# Antibody mutations against the UPF0235 protein Dester_0017

The target was the UPF0235 protein Dester_0017 from Desulfurobacterium.

Target sequence: MLQVKKKGEAIEIEVKVQPKASRNKIEKVEEGRLKIKVTVPPEGGKANQKIIELLSKALKVPKRDIDIVKGETSRIKVVRIEGVTLANLQEKLGVKVVKIS

Starting antibody Fv, numbered sequentially along each chain: VH: DVQLQESGPSLVKPSQTLSLTCSVTGDSVSSGSWSWIRKFPGNRLEYMGYVGVDGGAVYNPSLKSRISITRDTSKNQYYLDLNSVTTEDTATYYCANGGGKYWGQGTLVTVSA VL: DIVLTQSPATLSVTPGNSVSLSCRASQSIDYHLHWYQQKSHESPRLLIKAATLLMSGIPSRFSGSGSGTDFTLSINSVETEDFGMYFCQQEDEYIKTFGGGTKLEIK

In silico complex, binder last:
Amino acid sequence: MLQVKKKGEAIEIEVKVQPKASRNKIEKVEEGRLKIKVTVPPEGGKANQKIIELLSKALKVPKRDIDIVKGETSRIKVVRIEGVTLANLQEKLGVKVVKIS
Amino acid sequence: DVQLQESGPSLVKPSQTLSLTCSVTGDSVSSGSWSWIRKFPGNRLEYMGYVGVDGGAVYNPSLKSRISITRDTSKNQYYLDLNSVTTEDTATYYCANGGGKYWGQGTLVTVSA
Amino acid sequence: DIVLTQSPATLSVTPGNSVSLSCRASQSIDYHLHWYQQKSHESPRLLIKAATLLMSGIPSRFSGSGSGTDFTLSINSVETEDFGMYFCQQEDEYIKTFGGGTKLEIK
């Protein structure tokens, strides 16, 4: 199940990046984290931009409301998302979610 | 670009309902959360609550018995209703998007007999 | 509720000098703190989110630091347009709270 923290109107999830994949795609949940494939290296701004683009499209949330708040240069990142509920996450990502705080 | 504009009365009598409208342009009110915040005389800010992406609302517990925040997606507007006001509800009322990046200009509402 | 204590209440500064504004939370809020500026007759303006993330369009002389309970907004070489109120705001719980503000004024 995707582990989610609720912070005010925002939620936080952990993302595990699989770099140098054949395509950019939101995958499945592994160990409480959302796995995301990107075609670029995990370090640097392009991977982060692609993650934000993928989440924005999937969740119907403007890119300006999605931030990487930890792990900007890491394969494990913390993503803050405004304007989405736990039910929306579950529905739009096709995953089961659990609130852990 | 996203713009928010408050509208409604500037003077309300005690015990009445304060009703404000926020008109949103440049974004859909159905995509994200939308908040009301007020600033009291003396510069104290209070977060009142929000309407979420699913149309459900969350309120500051101090206001829960008398506040309602709703939206109309066809008009791209959302609303504040605050019942049973007193002079202590005199404040500048702001609408803002959930992330706090976009704010209306604010509207002063005075509660007075 | 999480109480945010801002200090000092008023800070008088000559343009060109640098200042630091303090925000202290009554309990740990990790990095879930935001900074707003409000000039006279204007709406609040988000400067920094998540303690350290400078918003697009905000001058680089603004920076944020801290985590847990102690947070700082720094303004390097204050300019005349920087005078006004500064508020911190927490988002660790779903009901946001604001600090009491610091007034930055010309000395």
């Amino acid at each position: 199940m995707l582990q989610v923290k609720k912070k005010g109107e925002a939620i936080e999830i952990e993302v595990k990046v699989q770099p140098k994949a054949s395509r950019n795609k939101i995958e499945k949940v592994e160990e409480g984290r959302l796995k995301i494939k990107v075609t670029v290296p995990p370090e640097g701004g392009k991977a982060n931009q692609k993650i934000i683009e993928l989440l924005s499209k999937a969740l119907k949330v403007p890119k300006r409301d999605i931030d990487i708040v930890k792990g900007e240069t890491s394969r494990i990142k913390v993503v803050r998302i405004e304007g989405v509920t736990l039910a929306n996450l579950q529905e739009k990502l096709g995953v089961k979610v659990v609130k852990i705080s | 670009d996203v713009q928010l504009q408050e509208s409604g009365p500037s003077l309300v009598k005690p015990s009445q309902t304060l009703s404000l409208t926020c008109s949103v342009t440049g974004d859909s009110v159905s995509s994200g959360s939308w908040s009301w915040i007020r600033k009291f005389p003396g510069n104290r800010l209070e977060y009142m609550g929000y309407v979420g992406v699913d149309g459900g609302a969350v309120y500051n517990p101090s206001l829960k018995s008398r506040i309602s925040i709703t939206r109309d997606t066809s008009k791209n507007q959302y609303y504040l209703d605050l019942n049973s006001v007193t002079t202590e509800d005199t404040a500048t009322y702001y609408c803002a998007n959930g992330g706090g990046k976009y704010w209306g200009q604010g509207t002063l509402v005075t509660v007075s007999a | 509720d999480i109480v945010l204590t801002q200090s000092p209440a008023t800070l008088s500064v000559t343009p060109g000098n640098s200042v630091s504004l303090s925000c202290r939370a009554s309990q740990s809020i990790d990095y879930h703190l935001h900074w707003y500026q409000q000039k006279s007759h204007e709406s609040p303006r988000l400067l920094i989110k998540a303690a350290t993330l400078l918003m697009s369009g905000i001058p680089s002389r603004f920076s944020g630091s801290g985590s847990g309970t102690d947070f700082t907004l720094s303004i390097n070489s204050v300019e005349t347009e920087d005078f006004g109120m500064y508020f911190c705001q927490q988002e660790d719980e779903y009901i946001k709270t604001f600090g009491g503000g610091t007034k930055l004024e010309i000395k």

All structures and changes in binding described here were computed, not measured.

## Arginine in place of VL Tyr31

With arginine at this CDR-L1 position, the variant ranked lower than the starting design. The tyrosine had hydrogen-bonded to target Glu12 and packed against it, Val69 and Lys70. The new complex could not be modelled reliably, but a flexible cation probably made a poor substitute for a ring beside a lysine.

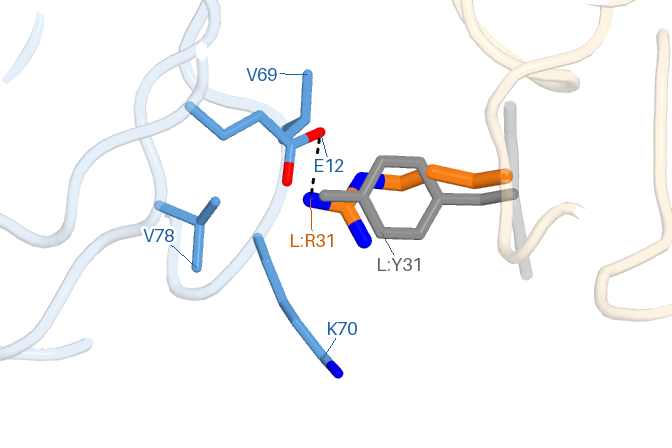
Arginine in place of VL Tyr31 near target Glu12, Val69 and Lys70, with the old side chain gray, the new one orange and target residues blue. Throughout, dashed lines are the polar contacts of just the one model drawn; some don't hold up in repeat predictions, and the text doesn't count them.

## Histidine in place of VL Asp92

This CDR-L3 mutation underperformed in silico. The aspartate had formed a salt bridge with target Lys7, which a largely neutral histidine could not reproduce. That loss was a plausible cause, although the variant's pose was uncertain.

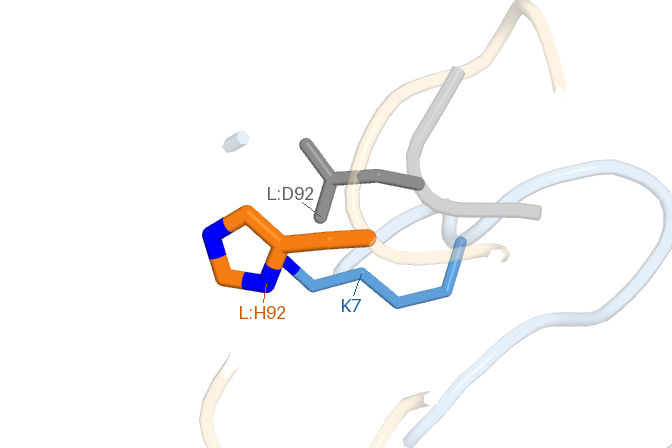
Histidine in place of VL Asp92, beside target Lys7.

## Glutamine in place of VH Gly98

Glutamine in CDR-H3 lowered the ranking. The glycine had only grazed target Glu9 and Glu82, and no dependable pose emerged for the variant, so the contacts left the result unexplained.

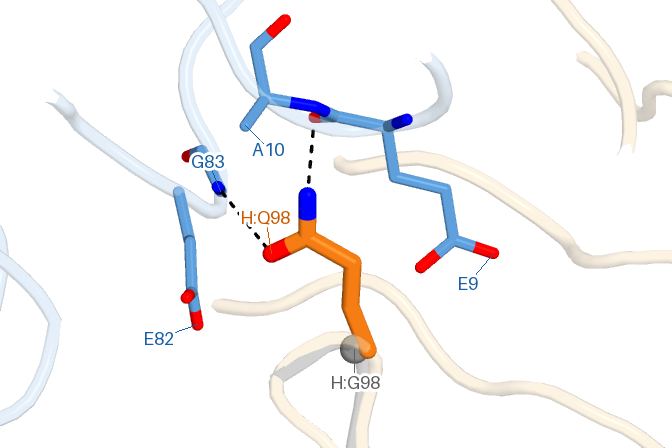
Glutamine in place of VH Gly98, near target Glu9 and Glu82.

## Asparagine in place of VH Gly99

The variant with asparagine at this CDR-H3 position ranked lower. The glycine's backbone had hydrogen-bonded to target Glu82. Glycine permits backbone angles that other residues resist, so a side chain may have disturbed the loop, though the model was too uncertain to tell.

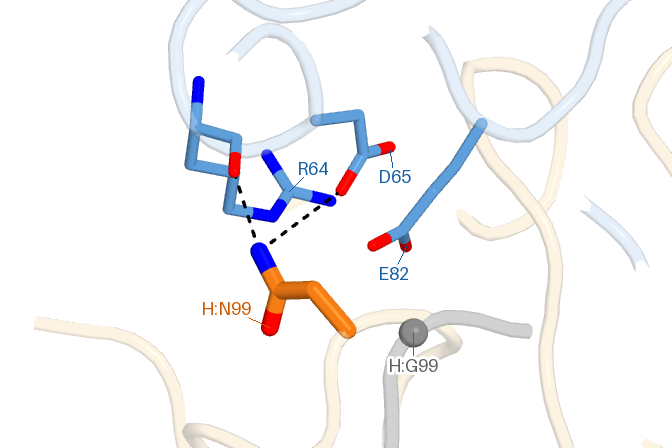
Asparagine in place of VH Gly99, near target Arg64, Asp65 and Glu82.

## Lysine in place of VH Tyr50, tyrosine in place of VL Lys49, histidine in place of VL Tyr94

Together, these mutations underperformed in silico and left the binding mode unresolved. VH Tyr50 in CDR-H2 had packed against target Glu9, while VL Tyr94 in CDR-L3 had brushed Gly8. The framework residue VL Lys49 had formed salt bridges with target Asp67 and Glu82, despite lying near Arg80. Removing its charge was a plausible cost, but the effects could not be separated.

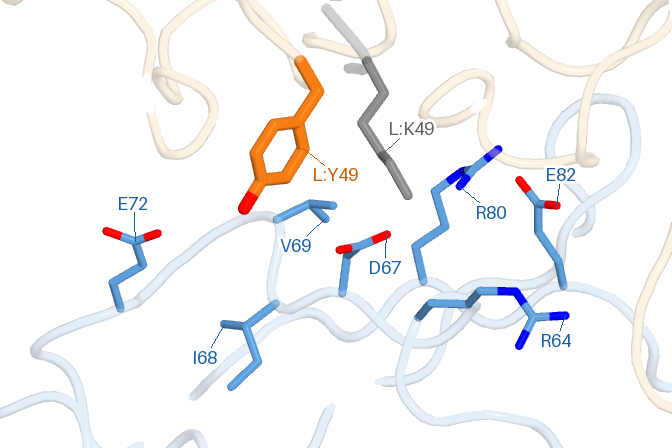
Tyrosine in place of VL Lys49, near target Asp67, Arg80 and Glu82.

## Lysine in place of VH Ser33

Lysine at this CDR-H1 position ranked lower. The serine had hydrogen-bonded to target Glu9, and the variant could not be placed with confidence. Opposite charge was apparently not enough, perhaps because VL Lys96 already paired with that glutamate.

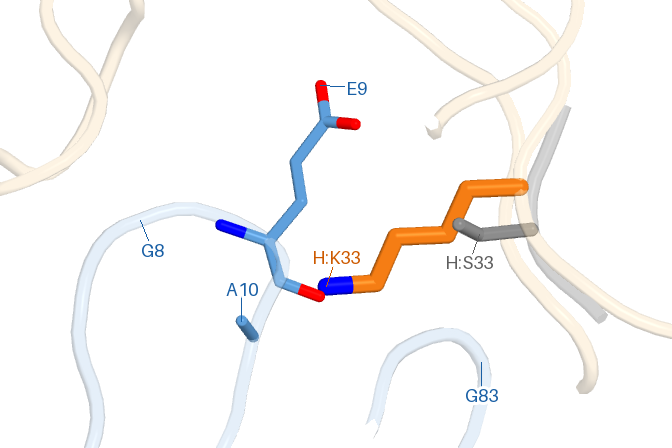
Lysine in place of VH Ser33, beside target Glu9.

## Tryptophan in place of VL Tyr94

A larger ring at this CDR-L3 position underperformed in silico. The tyrosine had made only glancing contact with target Gly8, and the new pose was unreliable, leaving no clear explanation. The starting design remained the working design.

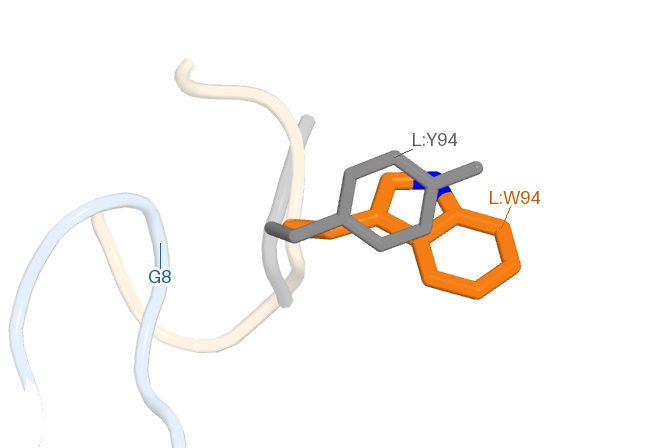
Tryptophan in place of VL Tyr94, beside target Gly8.

## Arginine in place of VL His32

With arginine at this CDR-L1 position, the variant ranked far higher and became the working design. The histidine had packed against target Lys7 and hydrogen-bonded to Glu12. Arginine kept the packing and made a salt bridge with Glu12, which probably outweighed repulsion from target Lys5 and Lys7.

Elsewhere, VL Lys49 gained a hydrogen bond to the backbone of target Arg64 but lost its salt bridge with Glu82. VH Asp27 and VH Tyr102 lost their respective salt bridge and packing with Arg64.

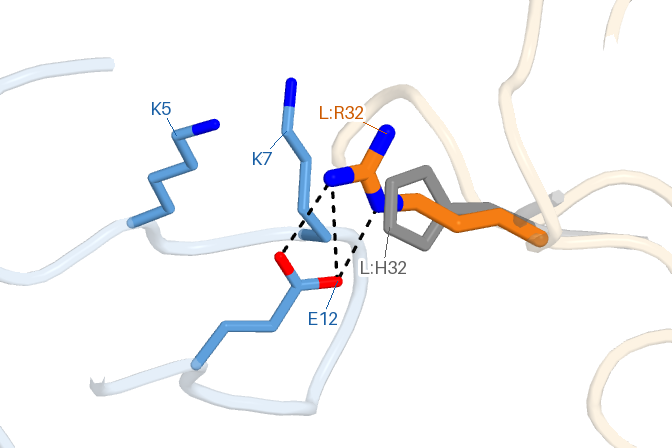
Arginine in place of VL His32, among target Lys5, Lys7 and Glu12.

## Valine in place of VL Leu53

This CDR-L2 mutation ranked lower than the working design. Leucine had packed against target Asp67, whereas the shorter valine scarcely reached it. The lost packing seemed to matter, even though VL Lys49 recovered its salt bridge with target Glu82.

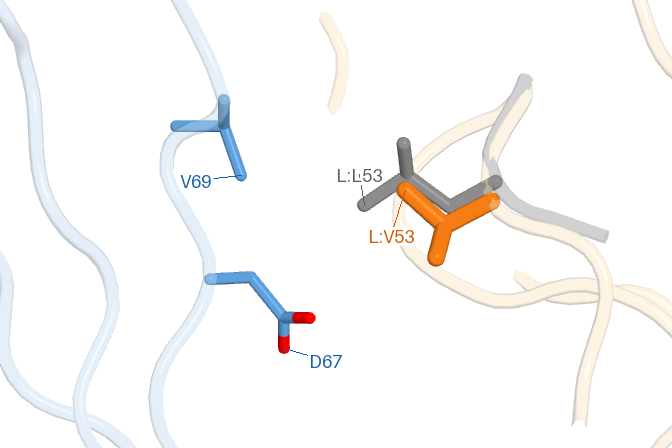
Valine in place of VL Leu53, near target Asp67 and Val69.

## Tyrosine in place of VH Gly98, alanine in place of VL Tyr31, glycine in place of VL Asp92

The combination ranked far lower, with no trustworthy pose. It removed the ring of VL Tyr31, which had engaged target Glu12, Val69 and Lys70, and the charge of VL Asp92, which had paired with Lys7. It also added bulk where VH Gly98 had skimmed target Glu9. Any of these could have contributed.

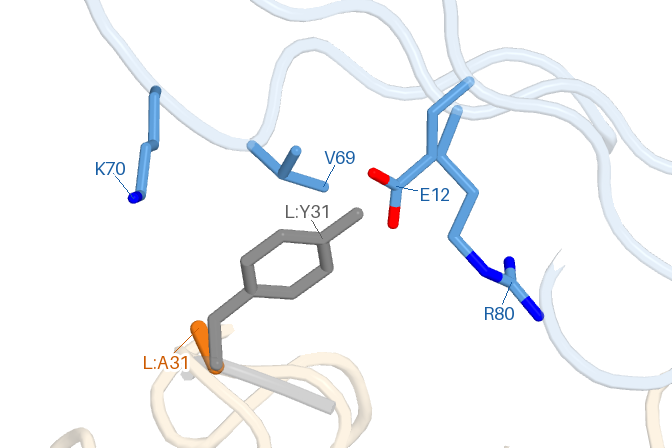
Alanine in place of VL Tyr31, overlaid on the earlier design's pose near target Glu12, Val69 and Lys70.

## Methionine in place of VH Tyr50, phenylalanine in place of VH Gly98, proline in place of VL Tyr94

These mutations left the ranking about level and were not carried forward. Methionine preserved the tyrosine's packing on target Glu9. Phenylalanine packed against target Glu9, Ala10 and Glu82, far beyond the glycine's light touch, while proline gave up the faint contact with Gly8.

Meanwhile, VH Ser35 and VH Tyr47 lost their hydrogen bonds to target Glu9, and VL Glu93 lost its backbone hydrogen bond with Gly8. New packing may have offset lost polar contacts.

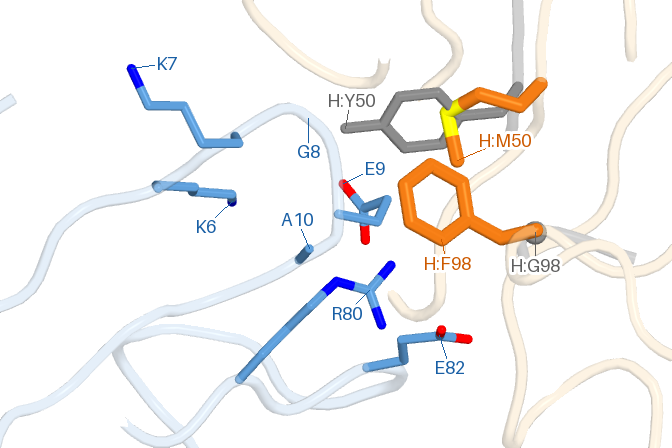
Phenylalanine in place of VH Gly98 and methionine in place of VH Tyr50, near target Glu9, Ala10 and Glu82.

## Threonine in place of VH Ser30, alanine in place of VH Gly99, tyrosine in place of VL Arg32

This variant underperformed heavily in silico, and its pose was indeterminate. VH Ser30 in CDR-H1 had made no consistent contact, and VH Gly99 had only brushed target Glu9 and Glu82. Losing the salt bridge between VL Arg32 and target Glu12 was the likeliest cause, though it was not tested alone.

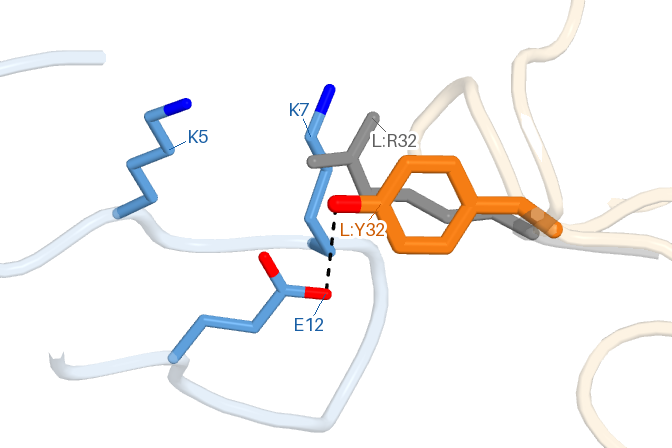
Tyrosine in place of VL Arg32, among target Lys5, Lys7 and Glu12.

## Alanine in place of VL Leu53

Alanine at this CDR-L2 position ranked far lower. The leucine's packing on target Asp67 disappeared, although VH Tyr102 regained contact with Arg64. From leucine to valine to alanine, the ranking fell as the side chain shrank, suggesting that reach mattered here.

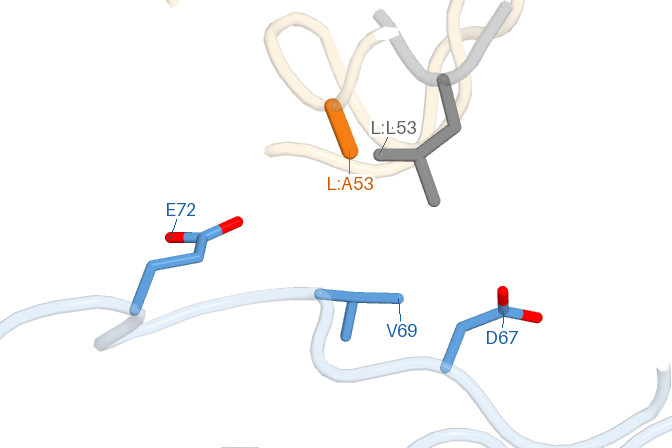
Alanine in place of VL Leu53, near target Asp67 and Val69.

## Tyrosine in place of VH Ser35, arginine in place of VH Gly98, lysine in place of VL Asp30

The ranking dropped sharply with these mutations, and no credible pose was found. VH Ser35 in CDR-H1 had hydrogen-bonded to target Glu9, which VH Gly98 had grazed. VL Asp30 in CDR-L1 had formed a salt bridge with target Lys70. Crowding around Glu9, repulsion from Lys70, or both could have been responsible.

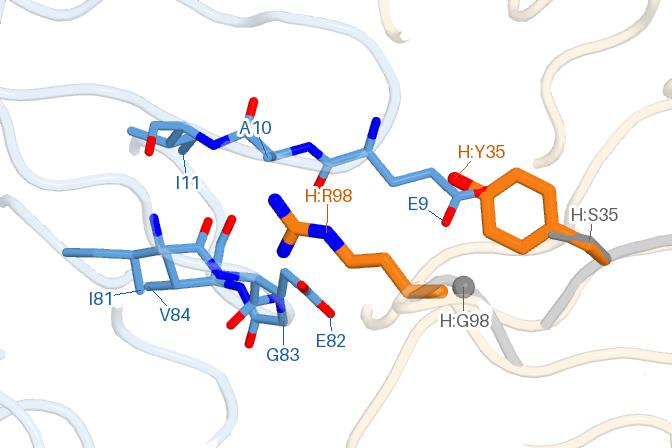
Arginine in place of VH Gly98 and tyrosine in place of VH Ser35, overlaid on the earlier design's pose near target Glu9, Ala10 and Glu82.

## Histidine in place of VH Ser33, threonine in place of VH Lys101, valine in place of VL Ala50

This combination outperformed the working design in silico and replaced it. Histidine kept the serine's hydrogen bond and packing with target Glu9. In CDR-L2, valine packed against target Val69 and Arg80, where alanine had only skimmed Val69. Neither residue at VH position 101 in CDR-H3 made a lasting contact.

VL Lys49 regained its salt bridge with target Glu82, and VL Glu91 gained packing on Gly8 and a hydrogen bond to the Glu9 backbone. VH Val53 lost its packing on target Gly83. The valine's closer nonpolar fit may have helped, but no single mutation could be credited.

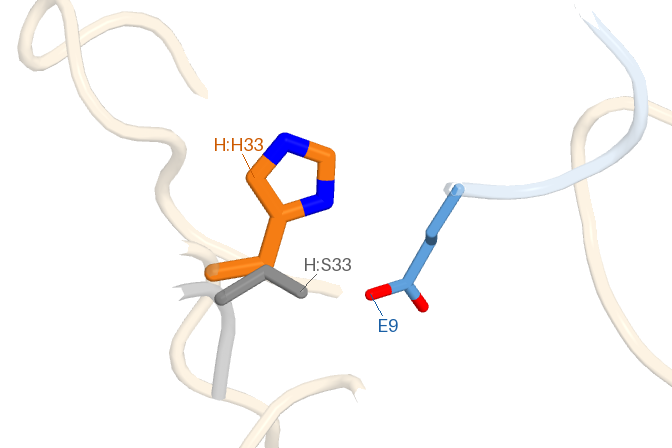
Histidine in place of VH Ser33, beside target Glu9.

## Lysine in place of VH Gly32

Lysine at this CDR-H1 position ranked higher, giving a new working design. The glycine had brushed target Gly83 and the lysine only brushed Asp65, so direct contact explained little.

The neighbouring VH His33 traded its hydrogen bond to target Glu9 for one to the Val84 backbone, and also packed on Gly83. VL Glu91 gained packing on target Lys7 but lost its bond to the Glu9 backbone, and VH Val53 lost its packing on Thr85. The benefit may have come from this resettling.

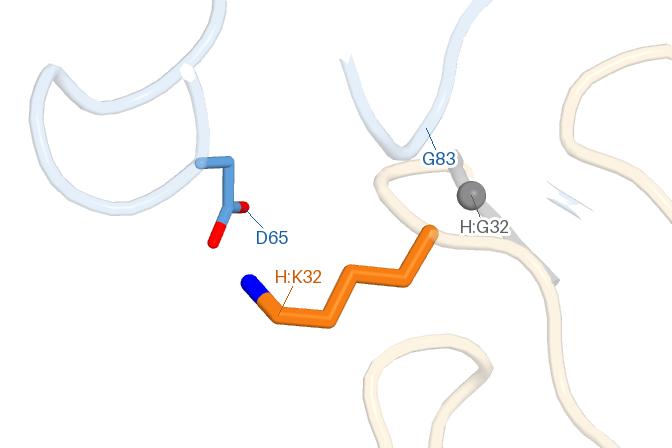
Lysine in place of VH Gly32, near target Asp65 and Gly83.

## Leucine in place of VH Gly98

With leucine in CDR-H3, the variant ranked far lower. The glycine's backbone had by now formed a hydrogen bond to target Glu9, which leucine exchanged for packing. Also lost were the hydrogen bonds from VH Tyr47 to target Glu9 and from VH His33 to the Val84 backbone, along with VH Asp54's packing on Thr85. Disruption of this network seemed a better explanation than size alone, since phenylalanine had been tolerated in an earlier combination.

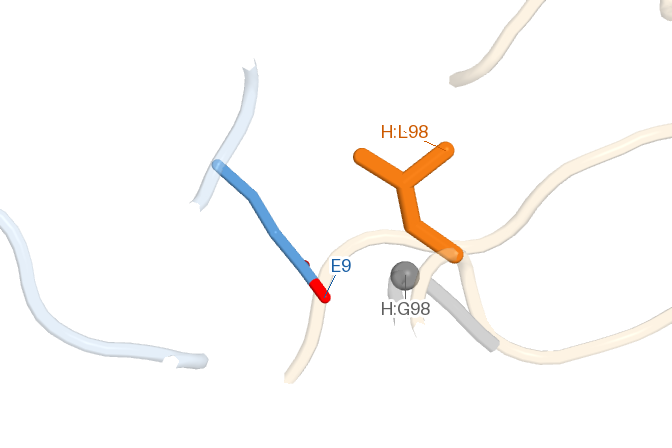
Leucine in place of VH Gly98, beside target Glu9.

## Asparagine in place of VL Tyr31

This CDR-L1 mutation underperformed by a wide margin in silico. Asparagine hydrogen-bonded to the backbone of target Val69, but lost the tyrosine's bond to Glu12 and its packing on Val69 and Lys70. VL Arg32 stopped packing on target Lys7 and lay near the like-charged Lys70 instead of Lys5, while VL Val50 lost its packing on Arg80.

Hydrogen bonds gained from VH Ser35 to target Glu9 and from the VH Gly99 backbone to Glu82 did not compensate. The tyrosine ring probably helped hold its neighbours in position.

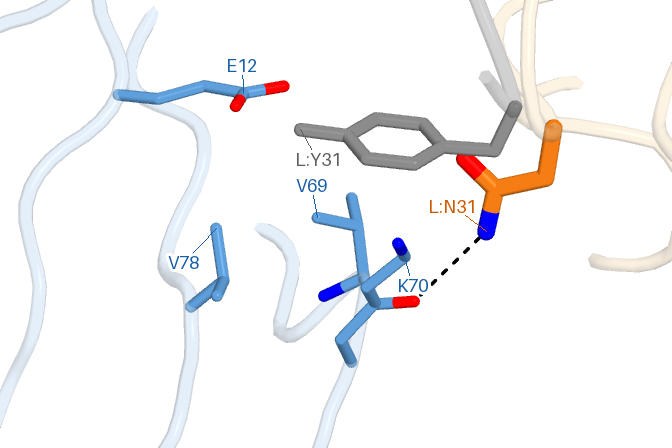
Asparagine in place of VL Tyr31, near target Glu12, Val69 and Lys70.

## The final design and what this target wants

The best design carried VH Lys32, His33 and Thr101 with VL Arg32 and Val50. It ranked far higher than the starting design, and its interface was predicted with confidence.

Final sequence: VH: DVQLQESGPSLVKPSQTLSLTCSVTGDSVSSKHWSWIRKFPGNRLEYMGYVGVDGGAVYNPSLKSRISITRDTSKNQYYLDLNSVTTEDTATYYCANGGGTYWGQGTLVTVSA VL: DIVLTQSPATLSVTPGNSVSLSCRASQSIDYRLHWYQQKSHESPRLLIKVATLLMSGIPSRFSGSGSGTDFTLSINSVETEDFGMYFCQQEDEYIKTFGGGTKLEIK

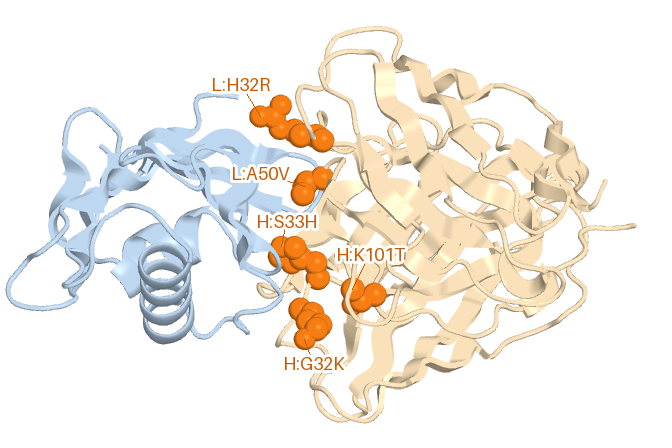
The final complex, with the target pale blue, the binder pale orange and side chains that differ from the start as orange spheres.

The predictions favored matching charges along the target's strands. Arginine at VL position 32, paired with target Glu12, gave the clearest gain from a single mutation. The final model also paired VL Asp30 with target Lys70, VL Asp92 with Lys7, VL Glu91 with Arg80, and VL Lys49 with Asp67 and Glu82.

For packing, they favored VL Tyr31, with its ring on target Val69 and Lys70 and a hydrogen bond to Glu12, and leucine's reach at VL position 53. VL Val50 suited target Val69 and Arg80, though it was tested only in combination.

Around target Glu9, they favored a polar network of VH Tyr47, the VH Gly98 backbone and VL Lys96, with packing from VH Tyr50. VH His33 linked this site to target Gly83 and Val84, perhaps helped by VH Lys32.

The predictions weighed against replacing VL Tyr31, shortening VL Leu53, removing paired charges or putting lysine at VH position 33. They also favored keeping VH Gly98 and Gly99, since no variant with a side chain at either position ranked higher.